Side-chain swaps in a minibinder against bacterial DNA primase

Target, bacterial DNA primase: MAHQSHLRPDSARIGTIDFPTVNRAALAALPALLGRWLPDGKKQGHEWVSRNPKRGDRKPGSFSVNLNTGRWADFAEADARGGDVISLAAYLASVTQYEAACELAKMLGLKGGAE

Starting binder: DERRILDQVLFFADMMGYDDLPEVERLVREAFESPEGFDRLAEFLRRISSKTPERRELFRAFLEHLREQYEELRRQ

Folding the sequences together gives this model.
Amino acid sequence: MAHQSHLRPDSARIGTIDFPTVNRAALAALPALLGRWLPDGKKQGHEWVSRNPKRGDRKPGSFSVNLNTGRWADFAEADARGGDVISLAAYLASVTQYEAACELAKMLGLKGGAE
Amino acid sequence: DERRILDQVLFFADMMGYDDLPEVERLVREAFESPEGFDRLAEFLRRISSKTPERRELFRAFLEHLREQYEELRRQ
Repeated sequence: MAHQSHLRPDSARIGTIDFPTVNRAALAALPALLGRWLPDGKKQGHEWVSRNPKRGDRKPGSFSVNLNTGRWADFAEADARGGDVISLAAYLASVTQYEAACELAKMLGLKGGAE
Repeated sequence: DERRILDQVLFFADMMGYDDLPEVERLVREAFESPEGFDRLAEFLRRISSKTPERRELFRAFLEHLREQYEELRRQ
């Protein structure tokens, strides 16, 4: 993803998004978000377990999201893991965490990052 | 390296709800010391993930990935 890697706005935009607030709101809505992002997943206790959509037809179900914490991993890859919903959204959409936070804020109706 | 593998195993164990971190660290260290140690780690991971079909699928994927990393380290 190199098309805008060197043309990003200055760091002032980072200061306009409150990641903890976005993560808390996203965590509260996480089952609904996962229904959209990982529709073939299954809720099992505190987990949502699915295939990793970024790897296509990969088997077995290696992708797990903790519904209480937002921690997630693809256990078939060393570097595909994260600690919150913003990082999950960034991974799935192949965007920066700042971009993911802005999109989540917009989707969740939060002020401060959209537009 | 060995720390990256340890971090992955700790993360997996945490996701399965296992919280005895010193035991996990010992099992990972033993896995680097011998093939028998790796087999003990693998059996531990199977045991803590055995409760549901989904967890067993996660285990199989993780074990395959872990074995590949372990073999890569041995070639170094």

All structures here were computed rather than measured, and the effect of each sequence change was inferred from the predicted interface.

In the starting binder, which served as the first template, R4K+R55H reduced predicted binding. The binder's Arg4 had formed a salt bridge with the target's Asp79, and its Arg55 another with the target's Glu47. Lysine keeps the charge with less reach and histidine is mostly neutral, so either bridge may have suffered. The variant had no reliable placement on the target and was dropped.

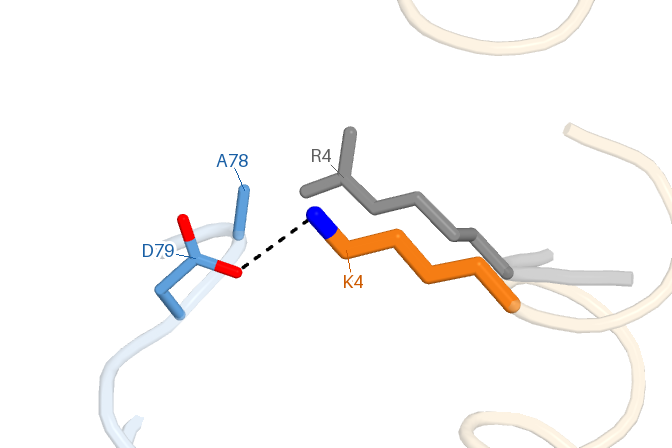
R4K near the target's Ala78 and Asp79, with the old side chain gray, the new one orange and target residues blue. Only one of the repeated predictions is pictured each time, with dashes for its possible hydrogen bonds; a bond that most other predictions lack is treated as absent in the text.

It seemed from the model that F11L+F12L+E54H, placed in the template, was highly unfavorable to binding. The binder's Phe11 had rested against target residues Arg71, Trp72, Ala73, Phe75 and Arg81, its Phe12 against Phe75, and its Glu54 against Gln44 and Val49. Leucines may have covered that surface less well than flat rings, though no dependable structure emerged to show it.

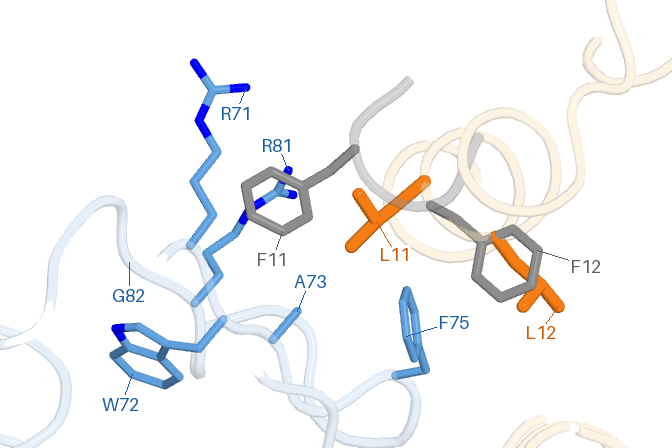
F11L+F12L beside the target's Arg71, Trp72, Phe75 and Arg81.

The predicted consequence of F12L+M15Y+E57Q was greatly weakened binding. The binder's Met15 had lain against the target's Ser64, Arg71 and Phe75, while its Glu57 only grazed Pro60 and Gly61. A rigid tyrosine may have fitted poorly where flexible methionine sat, and the ring at position 12 was again missing. The docking was uncertain.

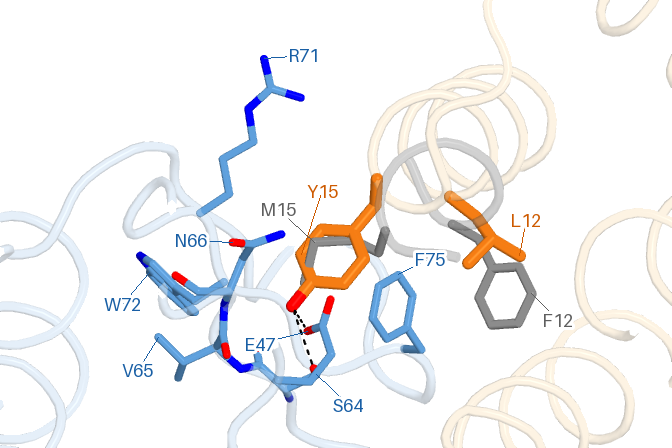
M15Y+F12L near the target's Ser64, Arg71 and Phe75.

According to the prediction, F12V+M15H made the binder much worse at holding the target. Both original side chains had touched the target's Phe75. A short valine and a polar histidine plausibly gave that ring less nonpolar cover, although their contacts could not be established.

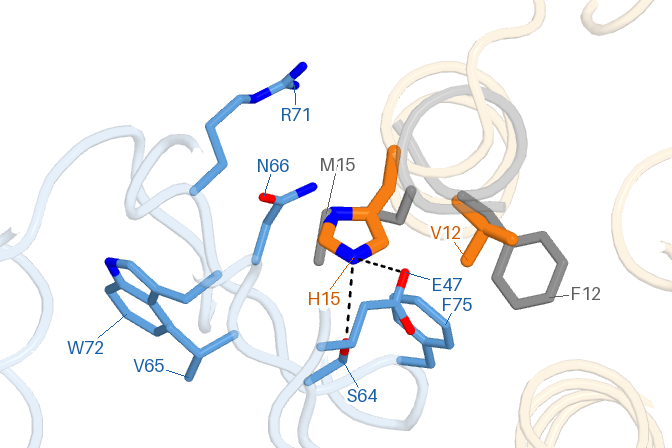
M15H+F12V around the target's Ser64, Arg71 and Phe75.

In this binder, F12V+R55H+H65V sharply reduced predicted binding, leaving no settled complex. Besides altering Phe12 and Arg55, it removed the binder's His65, which had hydrogen-bonded to the backbone of the target's Ala76 and Ala78. A valine side chain cannot make such bonds, but any of the three swaps could have been responsible.

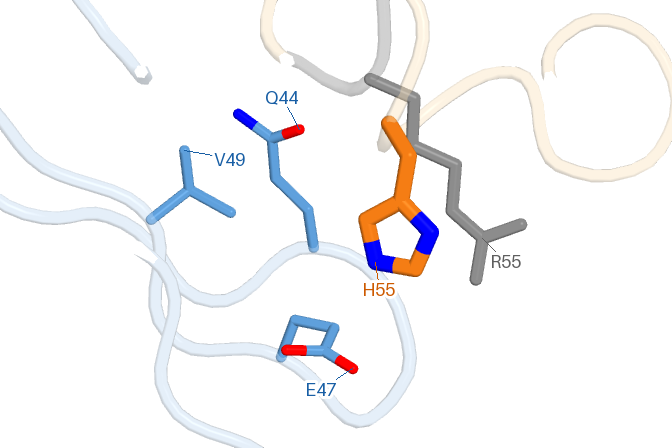
R55H beside the target's Gln44, Glu47 and Val49.

In the template, M15T+L58I+F62M appeared unfavorable to modelled binding. The binder's Leu58 had sat against the target's Val49, Ser62 and Ser64, and its Phe62, like Met15, against Phe75. Shortening one neighbor of Phe75 and taking the ring from another may have loosened the packing, but the new arrangement was unresolved.

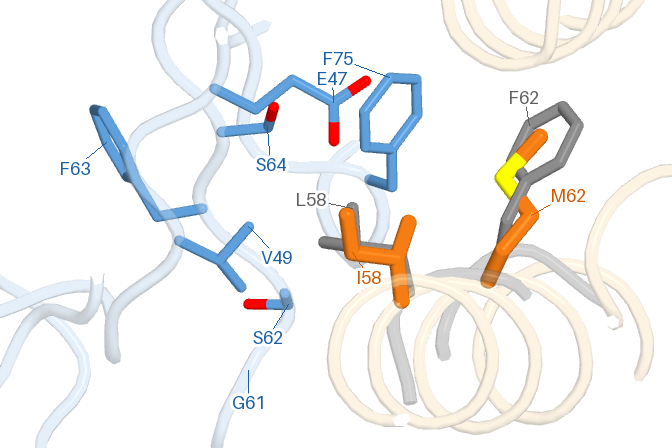
L58I+F62M near the target's Val49, Ser62, Ser64 and Phe75.

The computed consequence of Q8F+F11P+F12L was much weaker binding, with no trustworthy position on the target. The binder's Gln8 had touched the target's Ala78, where phenylalanine would add considerable bulk. Proline lacks the backbone hydrogen that a helix needs, so it may also have distorted the binder's first helix, which carried all three swaps.

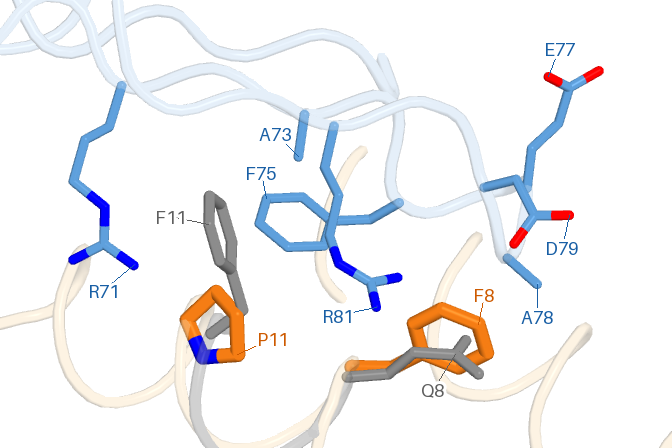
F11P+Q8F, laid onto the earlier design's pose, near the target's Arg71, Phe75, Ala78 and Arg81.

By the prediction, L58H+F62M left the binder far worse at holding the target and without a clear docking. It fell further than the earlier variant containing F62M. Perhaps histidine's ring fitted badly among the target's Val49, Ser62 and Ser64, though the two variants also differed at binder position 15.

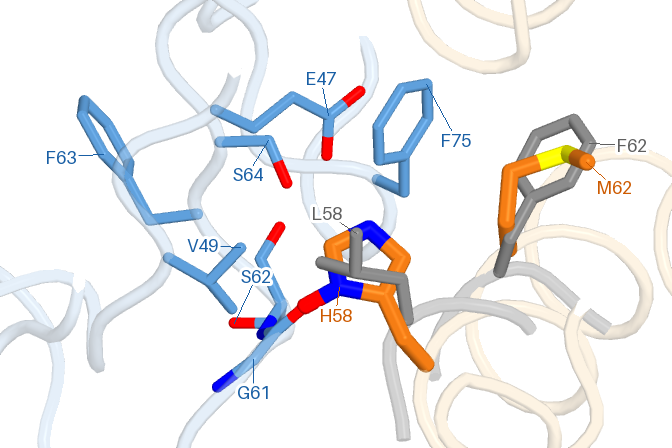
L58H+F62M beside the target's Val49, Ser62, Ser64 and Phe75.

In this binder, Q8D+D14E greatly reduced expected binding. The binder's Asp14 had formed a salt bridge with the target's Arg71, and glutamate would carry the same charge farther out. Aspartate at position 8 put a shorter, charged group where glutamine had met the target's Ala78. With the complex ill defined, neither explanation could be checked.

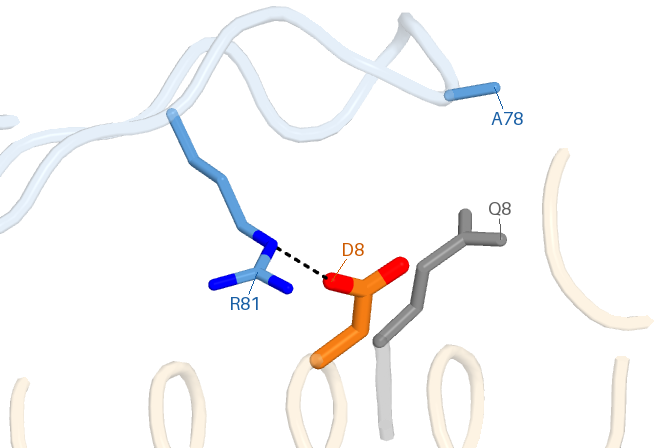
Q8D near the target's Ala78 and Arg81.

It seemed that A61L+H65W was very unfavorable to predicted binding, and the starting binder remained the template. Its Ala61 had sat against the target's Ser62, and its His65 along the loop from Ala76 to Ala78. Both replacements were larger, so crowding was a reasonable guess, though no reliable structure supported it.

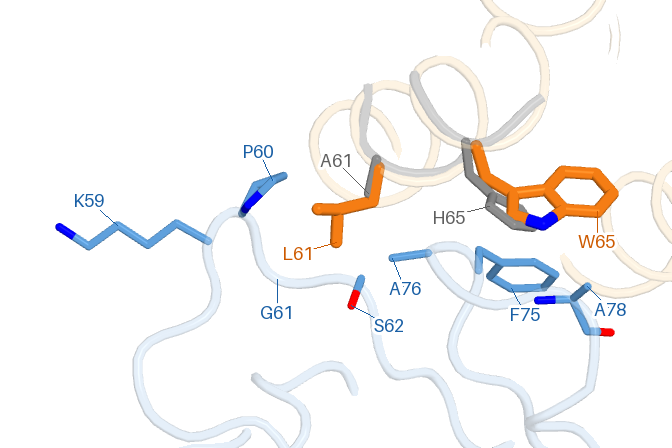
H65W+A61L, laid onto the earlier design's pose, near the target's Ser62, Phe75, Ala76 and Ala78.

The predicted consequence of F11T+M16R+E54A was greatly strengthened binding, and this variant became the template. The binder's Thr11 gave up phenylalanine's broad contact but still touched the target's Phe75 and gained a hydrogen bond to Arg71. Where Met16 had made no steady contact, Arg16 formed a salt bridge with the target's Glu47. Ala54 kept the packing against the target's Gln44 and Val49 while removing a negative charge from the same region as Glu47.

Unchanged residues also found new interactions. The binder's Asp7 paired with the target's Arg81, its Thr52 hydrogen-bonded to Gln44, and its Arg55 to the backbone of Gln44. Packing was lost between the binder's Leu58 and the target's Ser64, and between its Ala61 and Ser62. Better polar pairing probably outweighed the lost packing, but no single swap could be credited.

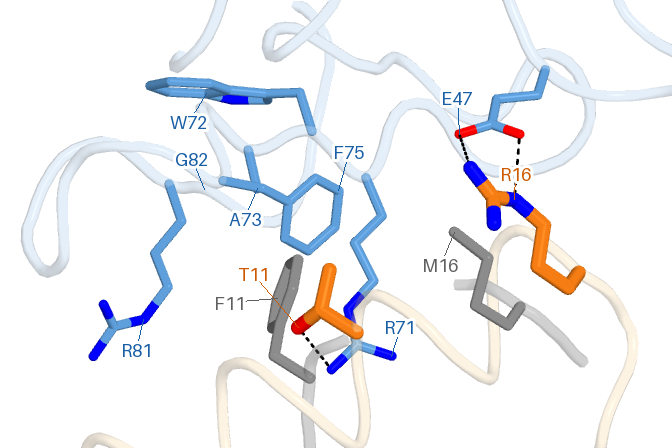
F11T+M16R near the target's Glu47, Arg71, Phe75 and Arg81.

According to the model, T11L+F62V made the new template far worse at holding the target, with no convincing placement. Leucine lacked the hydroxyl that Thr11 offered the target's Arg71, and valine had less reach than Phe62 toward the target's Phe75. Either loss might have accounted for the fall.

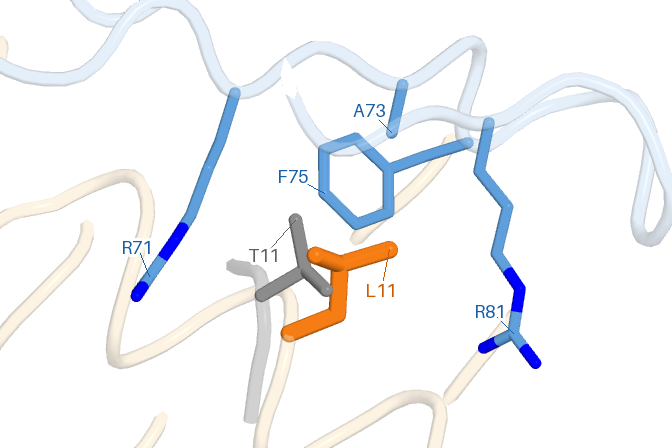
T11L beside the target's Arg71, Ala73, Phe75 and Arg81.

In this binder, Q8W+E57T+F62Y strongly reduced predicted binding. Glu57 had only brushed the target's Pro60, so suspicion fell more on tryptophan's bulk beside the target's Ala78 or tyrosine's added hydroxyl near Phe75. The complex was too uncertain to distinguish them.

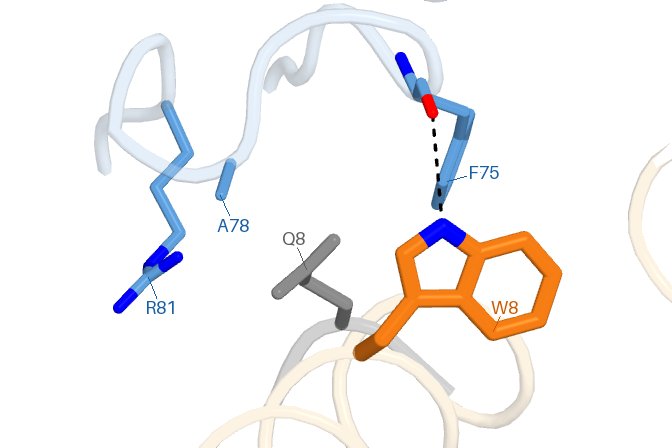
Q8W near the target's Phe75, Ala78 and Arg81.

When placed in the template, T11F+A61F appeared highly unfavorable to computed binding and gave no stable placement. Restoring Phe11 removed threonine's hydrogen bond to the target's Arg71. Ala61 had only skimmed the target's Pro60, Ser62 and Phe75, but that did not necessarily mean there was room for a ring.

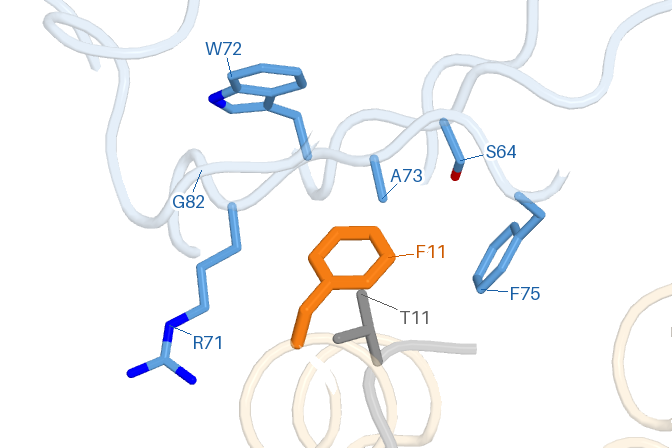
T11F beside the target's Ser64, Arg71, Trp72 and Phe75.

The modelled consequence of L58N+H65T was stronger binding, and both swaps were carried into the template. The binder's Asn58 lost leucine's contacts with the target's Gly61 and Phe75, kept those with Val49 and Ser62, and added hydrogen bonds to Ser64 and the backbone of Ser62. Its Thr65 still touched the target's Ala76 and bonded to the backbone of Phe75, whereas histidine had bonded to that of Ala78 and touched Glu77.

Compact polar groups seemed to suit these serines and exposed backbone atoms. That reading fitted the earlier setbacks with nonpolar or ring-bearing replacements at both positions, although neither swap was tested alone.

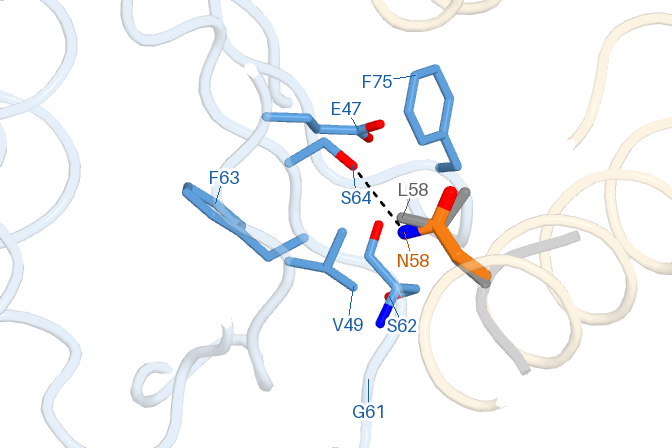
L58N near the target's Val49, Ser62, Ser64 and Phe75.

According to the prediction, Q8N+V28A+E57V made the binder much worse at holding the target, and its docking became unclear. The shorter asparagine may have lost Gln8's contact with the target's Ala78. Val28, in the binder's second helix, had no steady target contact, and Glu57 only grazed the target's Pro60 and Gly61, so the contacts explained little of so large a drop.

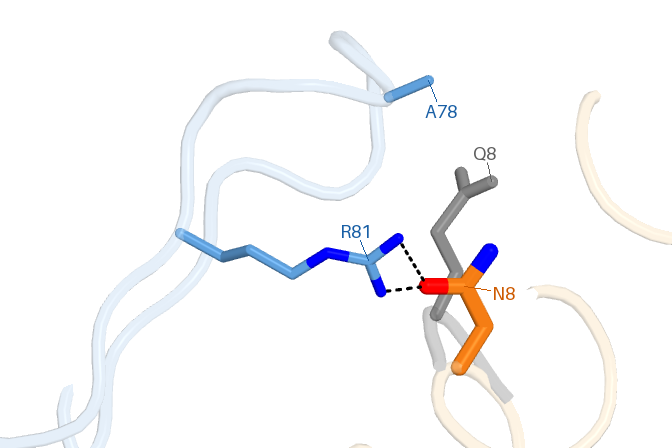
Q8N beside the target's Ala78 and Arg81.

In this binder, Q8N+D14E sharply reduced predicted binding and was not kept. The template's Asp14 both hydrogen-bonded to the target's Asn66 and formed a salt bridge with Arg71, an arrangement that might depend on side-chain length. No credible complex emerged, and because each swap had only appeared alongside others, the blame could not be divided.

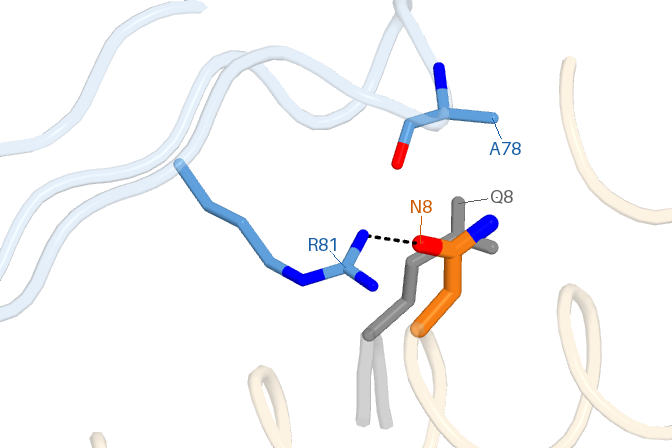
Q8N with the target's Ala78 and Arg81.

The best design overall carried F11T+M16R+E54A+L58N+H65T. It was predicted to bind far better than the starting binder, with a confidently modelled interface.

Final binder: DERRILDQVLTFADMRGYDDLPEVERLVREAFESPEGFDRLAEFLRRISSKTPARRENFRAFLETLREQYEELRRQ

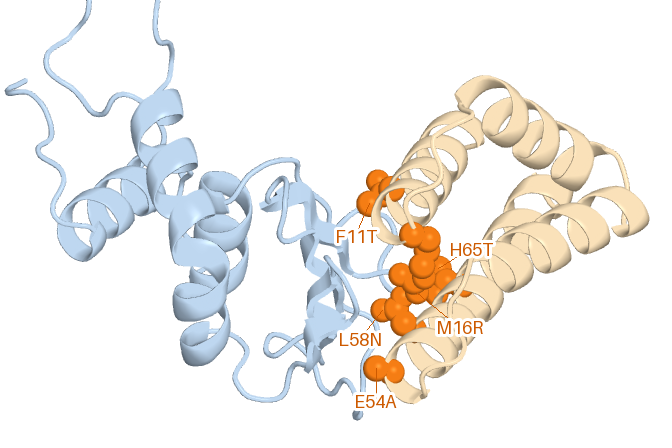
The whole final complex, with the target pale blue, the binder pale orange and side chains that differ from the start as orange spheres.

The predictions favored a binder that surrounded the target's Phe75 with nonpolar side chains from its first and fourth helices: aromatic Phe12 and Phe62, and flexible Met15. Around this patch they favored matched charges, with the binder's Arg4 facing the target's Asp79, Asp7 facing Arg81, Asp14 facing Arg71, and both Arg16 and Arg55 facing Glu47.

They also favored compact hydrogen-bonding side chains, with the binder's Thr11 meeting the target's Arg71, Thr52 meeting Gln44, Asn58 meeting Ser62 and Ser64, and Thr65 meeting the backbone of Phe75. Alanine sufficed at binder positions 54 and 61, and Gln8 was best left against the target's Ala78. The predictions disfavored variants that replaced Phe12, Met15 or Phe62, added bulk at 8, 61 or 65, lengthened Asp14, or put proline in the first helix. Every variant combined several swaps, so these preferences were firmer for the combinations than for any one position.